Q: The target is a HicB-like antitoxin domain-containing protein from Cytophagales, and the binder is an antibody Fv with a heavy chain (HC) and a light chain (LC), each numbered sequentially. None of these binders has been made or tested; every structure and binding effect here is computed.
Target sequence: MHEMKSRNYKVHITKQEDGGYMANIPSLQHCFSFGETIEEAIEHVKEALEGVLMVMEEKGLPIPDDNDVIEASITISESSSKNRLSNLVSA
Starting HC and LC, the first reference: VH: EVQLVESGGGLVQPGKSLKLSCEASGFTFSKSSMHWVRQAPGRGLESVAYIARRGSSPKYADAVKGRFTVSRDNAKNLLFLQMNILKSEDTAMYYCARLRTHPDYWGQGTMVTVSS VL: DIQMTQSPSSLPASLGDRVTINCQASQDIEIHLNWYQQKPGKAPKLLIYYARKLLDGVPSRFSGSGSGRDSSFTISSLESEDIGSYYCQQESPNSLTFGPGTKLEIK

Here is the predicted structure of the unmutated complex.
Amino acid sequence: MHEMKSRNYKVHITKQEDGGYMANIPSLQHCFSFGETIEEAIEHVKEALEGVLMVMEEKGLPIPDDNDVIEASITISESSSKNRLSNLVSA
Amino acid sequence: EVQLVESGGGLVQPGKSLKLSCEASGFTFSKSSMHWVRQAPGRGLESVAYIARRGSSPKYADAVKGRFTVSRDNAKNLLFLQMNILKSEDTAMYYCARLRTHPDYWGQGTMVTVSS
Amino acid sequence: DIQMTQSPSSLPASLGDRVTINCQASQDIEIHLNWYQQKPGKAPKLLIYYARKLLDGVPSRFSGSGSGRDSSFTISSLESEDIGSYYCQQESPNSLTFGPGTKLEIK
Repeated sequence: MHEMKSRNYKVHITKQEDGGYMANIPSLQHCFSFGETIEEAIEHVKEALEGVLMVMEEKGLPIPDDNDVIEASITISESSSKNRLSNLVSA
Repeated sequence: EVQLVESGGGLVQPGKSLKLSCEASGFTFSKSSMHWVRQAPGRGLESVAYIARRGSSPKYADAVKGRFTVSRDNAKNLLFLQMNILKSEDTAMYYCARLRTHPDYWGQGTMVTVSS
Repeated sequence: DIQMTQSPSSLPASLGDRVTINCQASQDIEIHLNWYQQKPGKAPKLLIYYARKLLDGVPSRFSGSGSGRDSSFTISSLESEDIGSYYCQQESPNSLTFGPGTKLEIK
């Protein structure tokens, strides 16, 4: 009896300068796609992800996942002329 | 029923100019990036120009940079390609296309012939 | 710029043959590769995206494989309607380049 496994991946969405969206999966090298809407970018990156995983399996590479990754953000106020930053913290 | 209809092709002498148009229907043109792709007779496909949805940040193939200008009129659903200082090497079928989508969309092309 | 090559440039084959067309990129494009079919006098038609994914309505005899710099396109059993030219095409974030094409002819 073998167990069903699911892999979870965190998707980062970046609004493009002239509109549209890029989606990428940071835990996988070069796993990205684009869409005209956020929903389309997510659909496209899921298809790209499936392709990347097939290639990794064919090559016998270890396949990471984000099942245990927790993302958070921290907002700080800065009084200097430097950029304001939000940080993601892994638990 | 997506349609892309190119026009403005024809026979032109080297050094002259042409302006191609593409009329779009059946999708939200103003939210789509657009491409011009050309194909010389008996040759392969070449991406010529790209323009984002708002008309900023156009990109060009090296062979046409400085001579061709892509633009759009989102209110009229029109894409344009201004081709200046035409050369015999620019002879090709020119396609208007919406790429980076599945499915993608292509027009049927307009022929440009640059000959003396 | 990313250059694309294809081999062979011309491919005569018989009905029912398994045919394979190869595509090579000048740099790593991972899975960001499409395959197009073009019949004479027609616009290109997308068949395969992300190297392997068939567009809806494309017959299952068509397939793609590969990643990185090297990809291939296969027709498992050639049919007469498959005559035409086939192009690979990379689409990286800032670039879109077609291969030179392969003309498929039935003997």
Round 1 tries the LC mutation R52K in CDR-L2. The model doesn't settle on how the starting design docks, so R52 has no reliable contacts. What does lysine do?

A: K52 is a poorer predicted binder, so the reference stays as it is. The docking remains unsettled. Lysine keeps the positive charge, so loss of charge can't be the reason, and no contacts are available to suggest another.

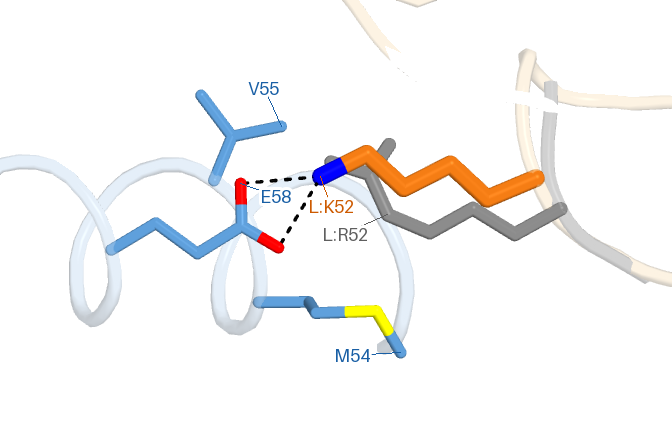
Close-up of LC R52K, old side chain gray and new one orange, with target residues M54, V55 and E58 in blue. These views use one predicted model apiece and draw its polar contacts as dashes; the discussion ignores those that don't recur across predictions.

Q: Round 2 goes to CDR-L1 with LC I31P, replacing a greasy, branched side chain with proline. I31 has no dependable contacts in the reference either. Does the change help?

A: No, the predicted effect is negative, and the reference keeps I31. P31 doesn't give the model a clear way to dock. Proline is the smaller of the two and may offer less greasy surface, but that is only an inference.

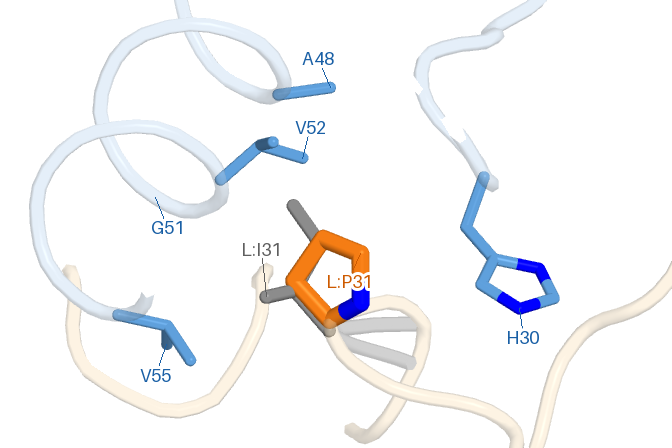
Close-up of LC I31P with target residues H30, A48, G51, V52 and V55.

Q: Round 3 pairs HC S32G, in CDR-H1, with LC Y49F, in the framework beside CDR-L2. Each removes a hydroxyl group. The old residues' contacts are still unknown, so how does the pair fare?

A: The pair is predicted to bind worse and is not carried forward. With docking still unresolved, the contacts explain nothing. Losing two polar groups might matter, but the round can't say which loss counts.

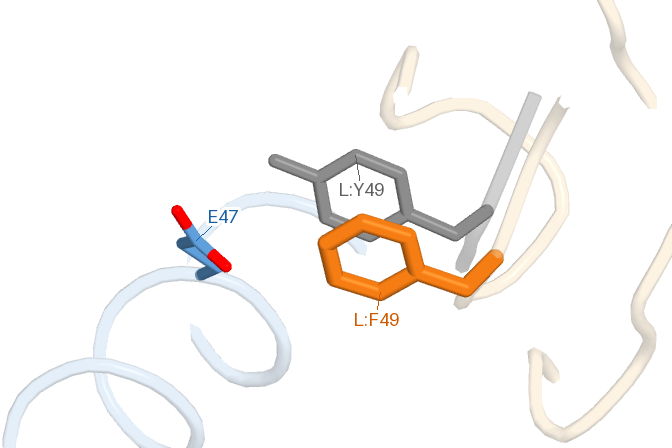
Close-up of LC Y49F with target residue E47.

Q: In round 4 both mutations fall in CDR-H2: HC G55D/S56R. Two small, uncharged residues become an acid and a base, again without known contacts for the originals. What is the result?

A: Predicted affinity is lower, and the reference is unchanged. Neither D55 nor R56 gains a contact that can be trusted. The two came together, so neither can be singled out.

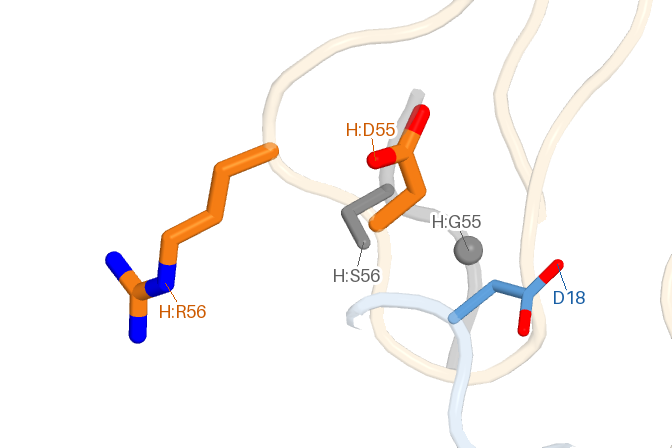
Close-up of HC G55D and S56R with target residue D18.

Q: Round 5 combines HC A52F in CDR-H2 with LC Y50R in CDR-L2. One adds aromatic bulk; the other trades an aromatic ring for a positive charge. The reference still shows no settled contacts at either site. Better or worse?

A: Worse: the pair is predicted to destabilize the complex, and A52 and Y50 stay. The model remains unsure of the docking, so the blame can't be divided between them.

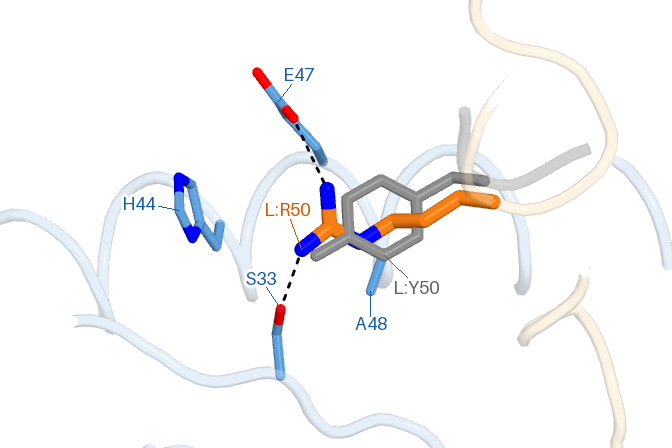
Close-up of LC Y50R with target residues S33, H44, E47 and A48.

Q: Round 6 returns to two earlier positions with HC G55S and LC R52P. Serine is a modest change from glycine, while proline removes arginine's charge and length. Neither old residue has a defined partner. What happens?

A: This double mutant is also a poorer predicted binder, leaving the reference as it was. Losing the LC charge is a possible cause, but G55S changed too, and there are no contacts to test the idea.

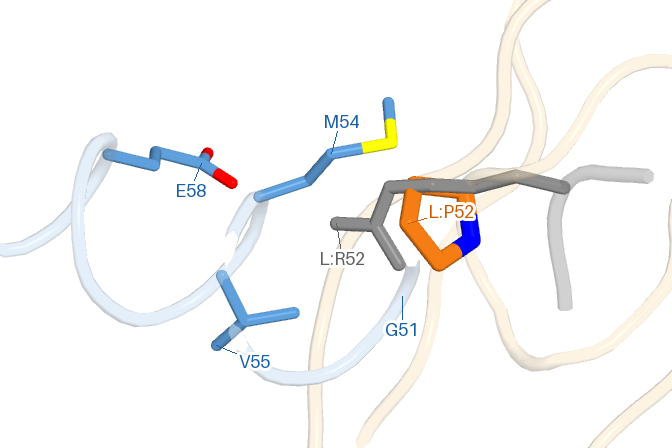
Close-up of LC R52P with target residues G51, M54, V55 and E58.

Q: Round 7 joins HC R54K in CDR-H2 with LC E30M in CDR-L1. Lysine keeps the positive charge, whereas methionine replaces an acid with a greasy side chain. The old residues' contacts are still undefined. What does the prediction say?

A: The predicted effect is strongly positive, and both mutations enter the reference. The model now commits to a docked arrangement. K54 lies against D18 in a target loop and hydrogen-bonds to it through its own backbone, while M30 rests on H30, V52 and V55. A greasy residue plausibly suits the two valines better than an acid does, but the gain belongs to the pair.

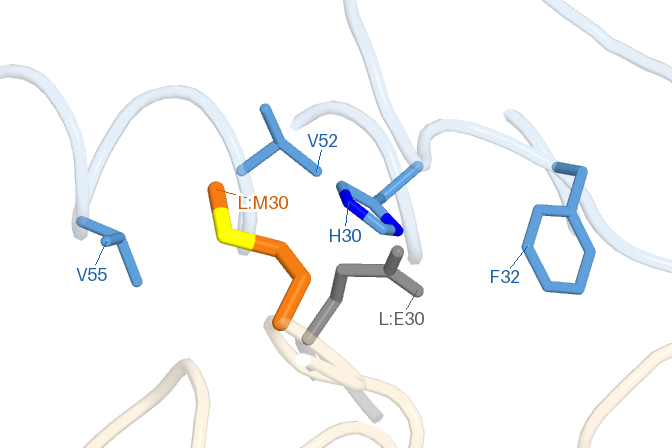
Close-up of LC E30M with target residues H30, F32, V52 and V55.

Q: With contacts now visible, round 8 tries LC R52H. In the reference, R52 forms a salt bridge with E58 on the target's helix. Can histidine replace it?

A: Not according to the model: H52 is predicted to bind worse, and R52 stays. Histidine sits against G51 and M54 but has no salt bridge to E58, and the neighboring LC K53 loses its own with E47. Weaker charge pairing with this acidic helix is the likely reason.

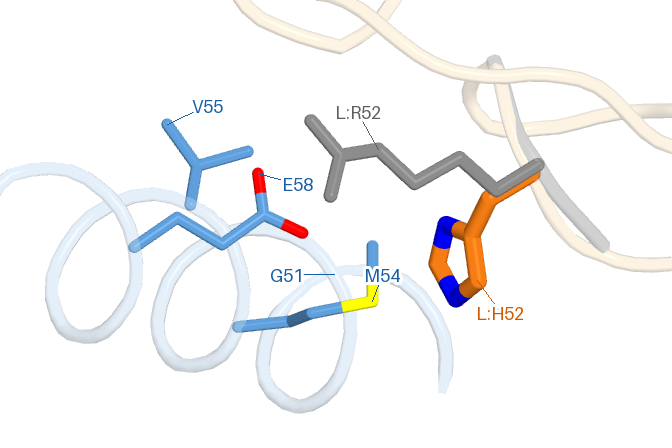
Close-up of LC R52H with target residues G51, M54, V55 and E58.

Q: Round 9 is HC S33T in CDR-H1, which adds one methyl group. The old S33 makes only slight contact with the target's E36. Is that enough to matter?

A: It is a better predicted binder, so T33 joins the reference. T33 itself touches E36 no more than serine did. Elsewhere, HC R98 gains a salt bridge with E36 and HC R100 settles on F34, while LC Y50 loses a hydrogen bond to the target's S33. Those HC gains may account for the improvement, though how the methyl leads to them isn't clear.

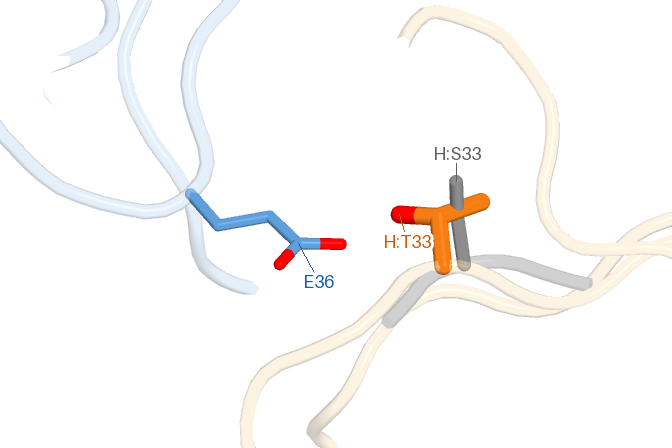
Close-up of HC S33T with target residue E36.

Q: Round 10 tests LC H32V in CDR-L1. H32's side chain hydrogen-bonds to the backbone of the target's H30, and it also lies against F32. What if a small greasy residue takes its place?

A: Predicted affinity is much lower, and H32 is kept. The model loses its clear view of the docking, so V32 has no contacts to report. Valine has neither a polar group for that hydrogen bond nor an aromatic ring to set against F32, which probably explains the drop.

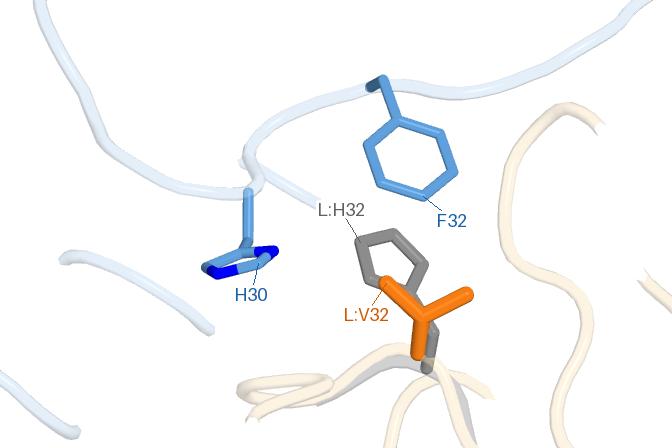
Close-up of LC H32V with target residues H30 and F32.

Q: Round 11 puts a large aromatic in CDR-H2 with HC G55Y. G55 makes light contact with D18. Does tyrosine find more to hold?

A: It doesn't; the mutation is predicted to destabilize the complex, and G55 remains. Y55 has no lasting contact with the target, so its bulk probably fits poorly beside D18.

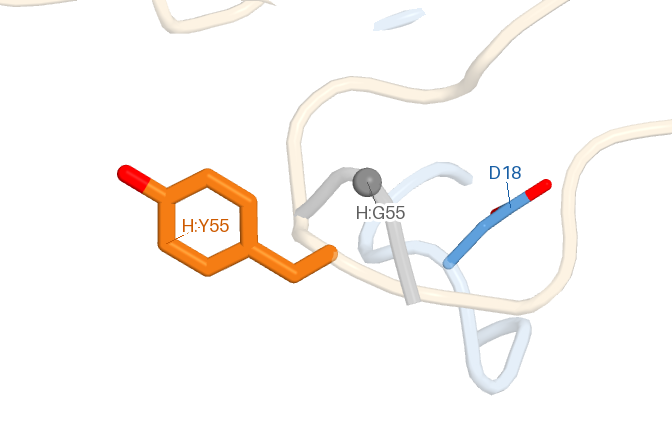
Close-up of HC G55Y with target residue D18.

Q: Round 12 is HC R53Q, also in CDR-H2. R53 rests on G19, and its side chain hydrogen-bonds to the backbone of E36. What does giving up the charge do?

A: Q53 is predicted to bind better and becomes part of the reference. It keeps both contacts and adds a hydrogen bond to E36's side chain and a backbone-to-backbone one with D18. HC T33 also gains a hydrogen bond to E36, while HC S32 loses one and HC R98 loses its salt bridge there. The likely reason is that glutamine's polar, uncharged side chain suits this spot, with the new hydrogen bonds outweighing the lost ones.

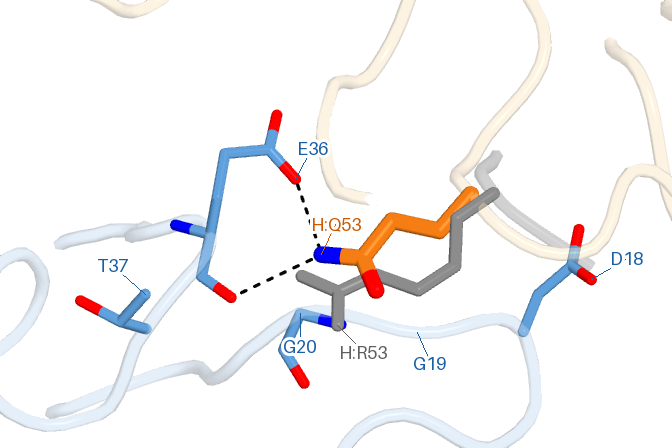
Close-up of HC R53Q with target residues D18, G19, G20, E36 and T37.

Q: Round 13 comes back to LC position 52 with R52W. The reference arginine lies on M54 and holds its salt bridge with E58. Could a large aromatic do better on the helix?

A: The prediction goes against it, and R52 stays. W52 still covers M54 but cannot pair with E58, so the missing charge is the probable cost.

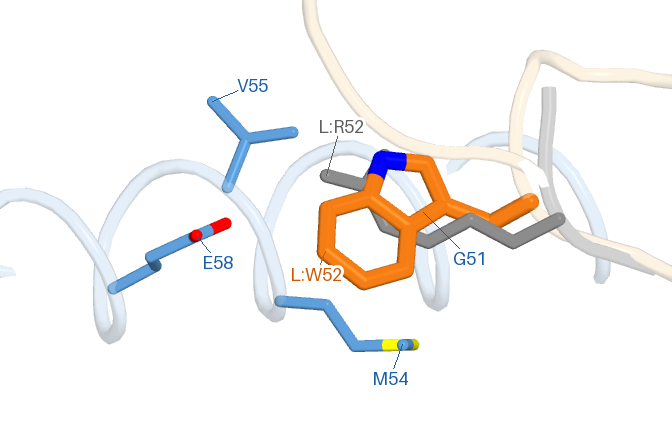
Close-up of LC R52W with target residues G51, M54, V55 and E58.

Q: Round 14 tries HC A52N in CDR-H2. A52 sits against D18, and asparagine would add a polar group there. Is it useful?

A: N52 is a poorer predicted binder, so A52 is retained. It still touches D18 but gains no hydrogen bond to it. Around E36, HC T33 and Q53 lose their hydrogen bonds, while HC S32 gains one and R98 regains its salt bridge. The larger side chain may disturb its neighbors, but with gains and losses mixed, that is tentative.

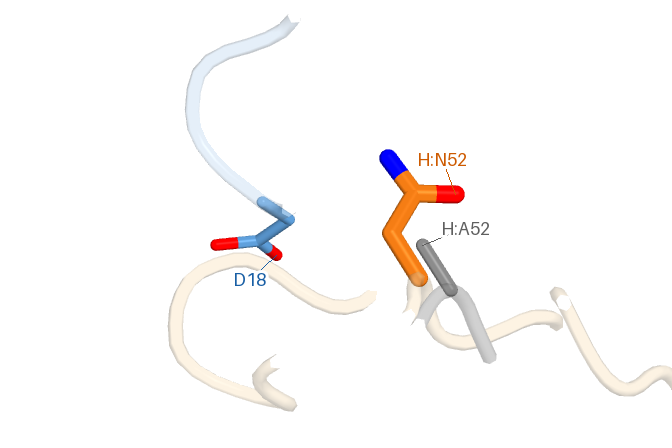
Close-up of HC A52N with target residue D18.

Q: Round 15 pairs HC Q53R with HC R100E in CDR-H3. Q53 holds D18, G19 and E36 as described, and R100 lies against F34. What follows from changing both?

A: The predicted effect is strongly negative, and the reference stands. R53 keeps G19 and the bond to E36's backbone, but loses the other two hydrogen bonds. E100 leaves F34 for a faint touch on H44, and HC T33 loses its hydrogen bonds to E36, even as S32 and R98 regain contacts there. The lost contacts fit the result, but the two mutations' shares can't be separated.

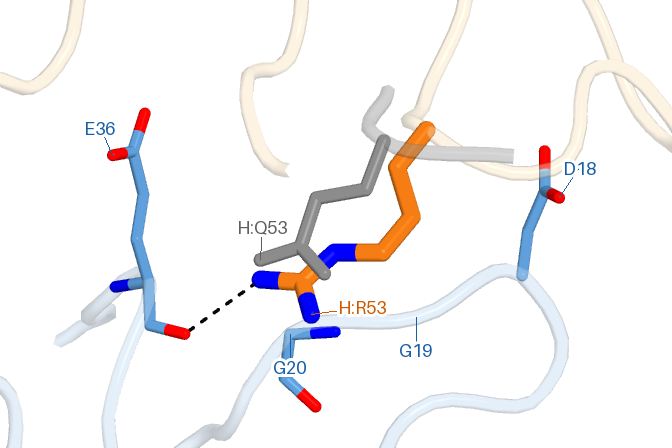
Close-up of HC Q53R with target residues D18, G19, G20 and E36.

Q: Which design is the overall best, and what does this target want from a binder?

A: The best is the reference set in round 12, carrying HC S33T/R53Q/R54K and LC E30M, and its predicted affinity is far higher than the starting design's.
Final HC and LC: VH: EVQLVESGGGLVQPGKSLKLSCEASGFTFSKSTMHWVRQAPGRGLESVAYIAQKGSSPKYADAVKGRFTVSRDNAKNLLFLQMNILKSEDTAMYYCARLRTHPDYWGQGTMVTVSS VL: DIQMTQSPSSLPASLGDRVTINCQASQDIMIHLNWYQQKPGKAPKLLIYYARKLLDGVPSRFSGSGSGRDSSFTISSLESEDIGSYYCQQESPNSLTFGPGTKLEIK

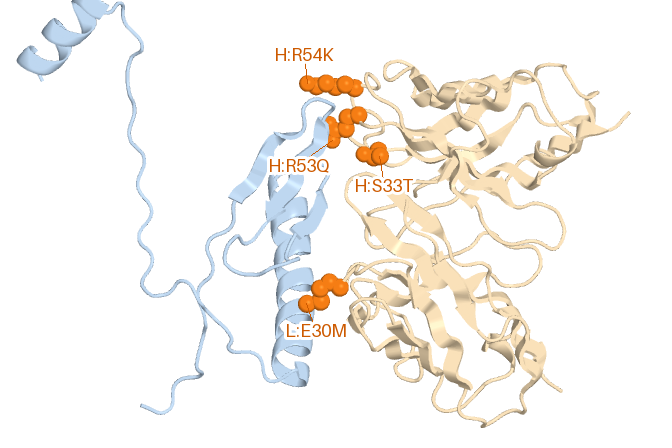
The whole final complex, target pale blue and binder pale orange, with the side chains that differ from the start as orange spheres.

The predictions favor an LC that covers the target's helix with greasy, aromatic and positive side chains. At LC 30, methionine meets V52 and V55, though it was only tested alongside HC R54K. I31 rests on A48 and V52, and proline there does worse. H32 supplies both a polar group and a ring, and valine is a costly substitute. Y49 and Y50 sit against E47; changing either did worse, but only in pairs. At LC 52, arginine reaches M54 and E58. Histidine, tryptophan and, in a pair, proline all do worse; so does lysine, which shows that positive charge alone isn't enough.

The HC works on the loops around D18 and E36. Threonine at 33 and glutamine at 53 both hydrogen-bond to E36, and K54 brings a positive charge to D18. Positions 52 and 55 favor staying small: asparagine at 52 and tyrosine at 55 do worse alone, as do the other changes tried there in pairs. In CDR-H3, R100 covers F34 and H102 meets H44.

What to avoid, on these predictions, is bulk at HC 52 and 55, loss of the LC R52 charge, and loss of the LC H32 ring and polar group. An acid at HC 100 also looks unwise, though it was tried only together with Q53R.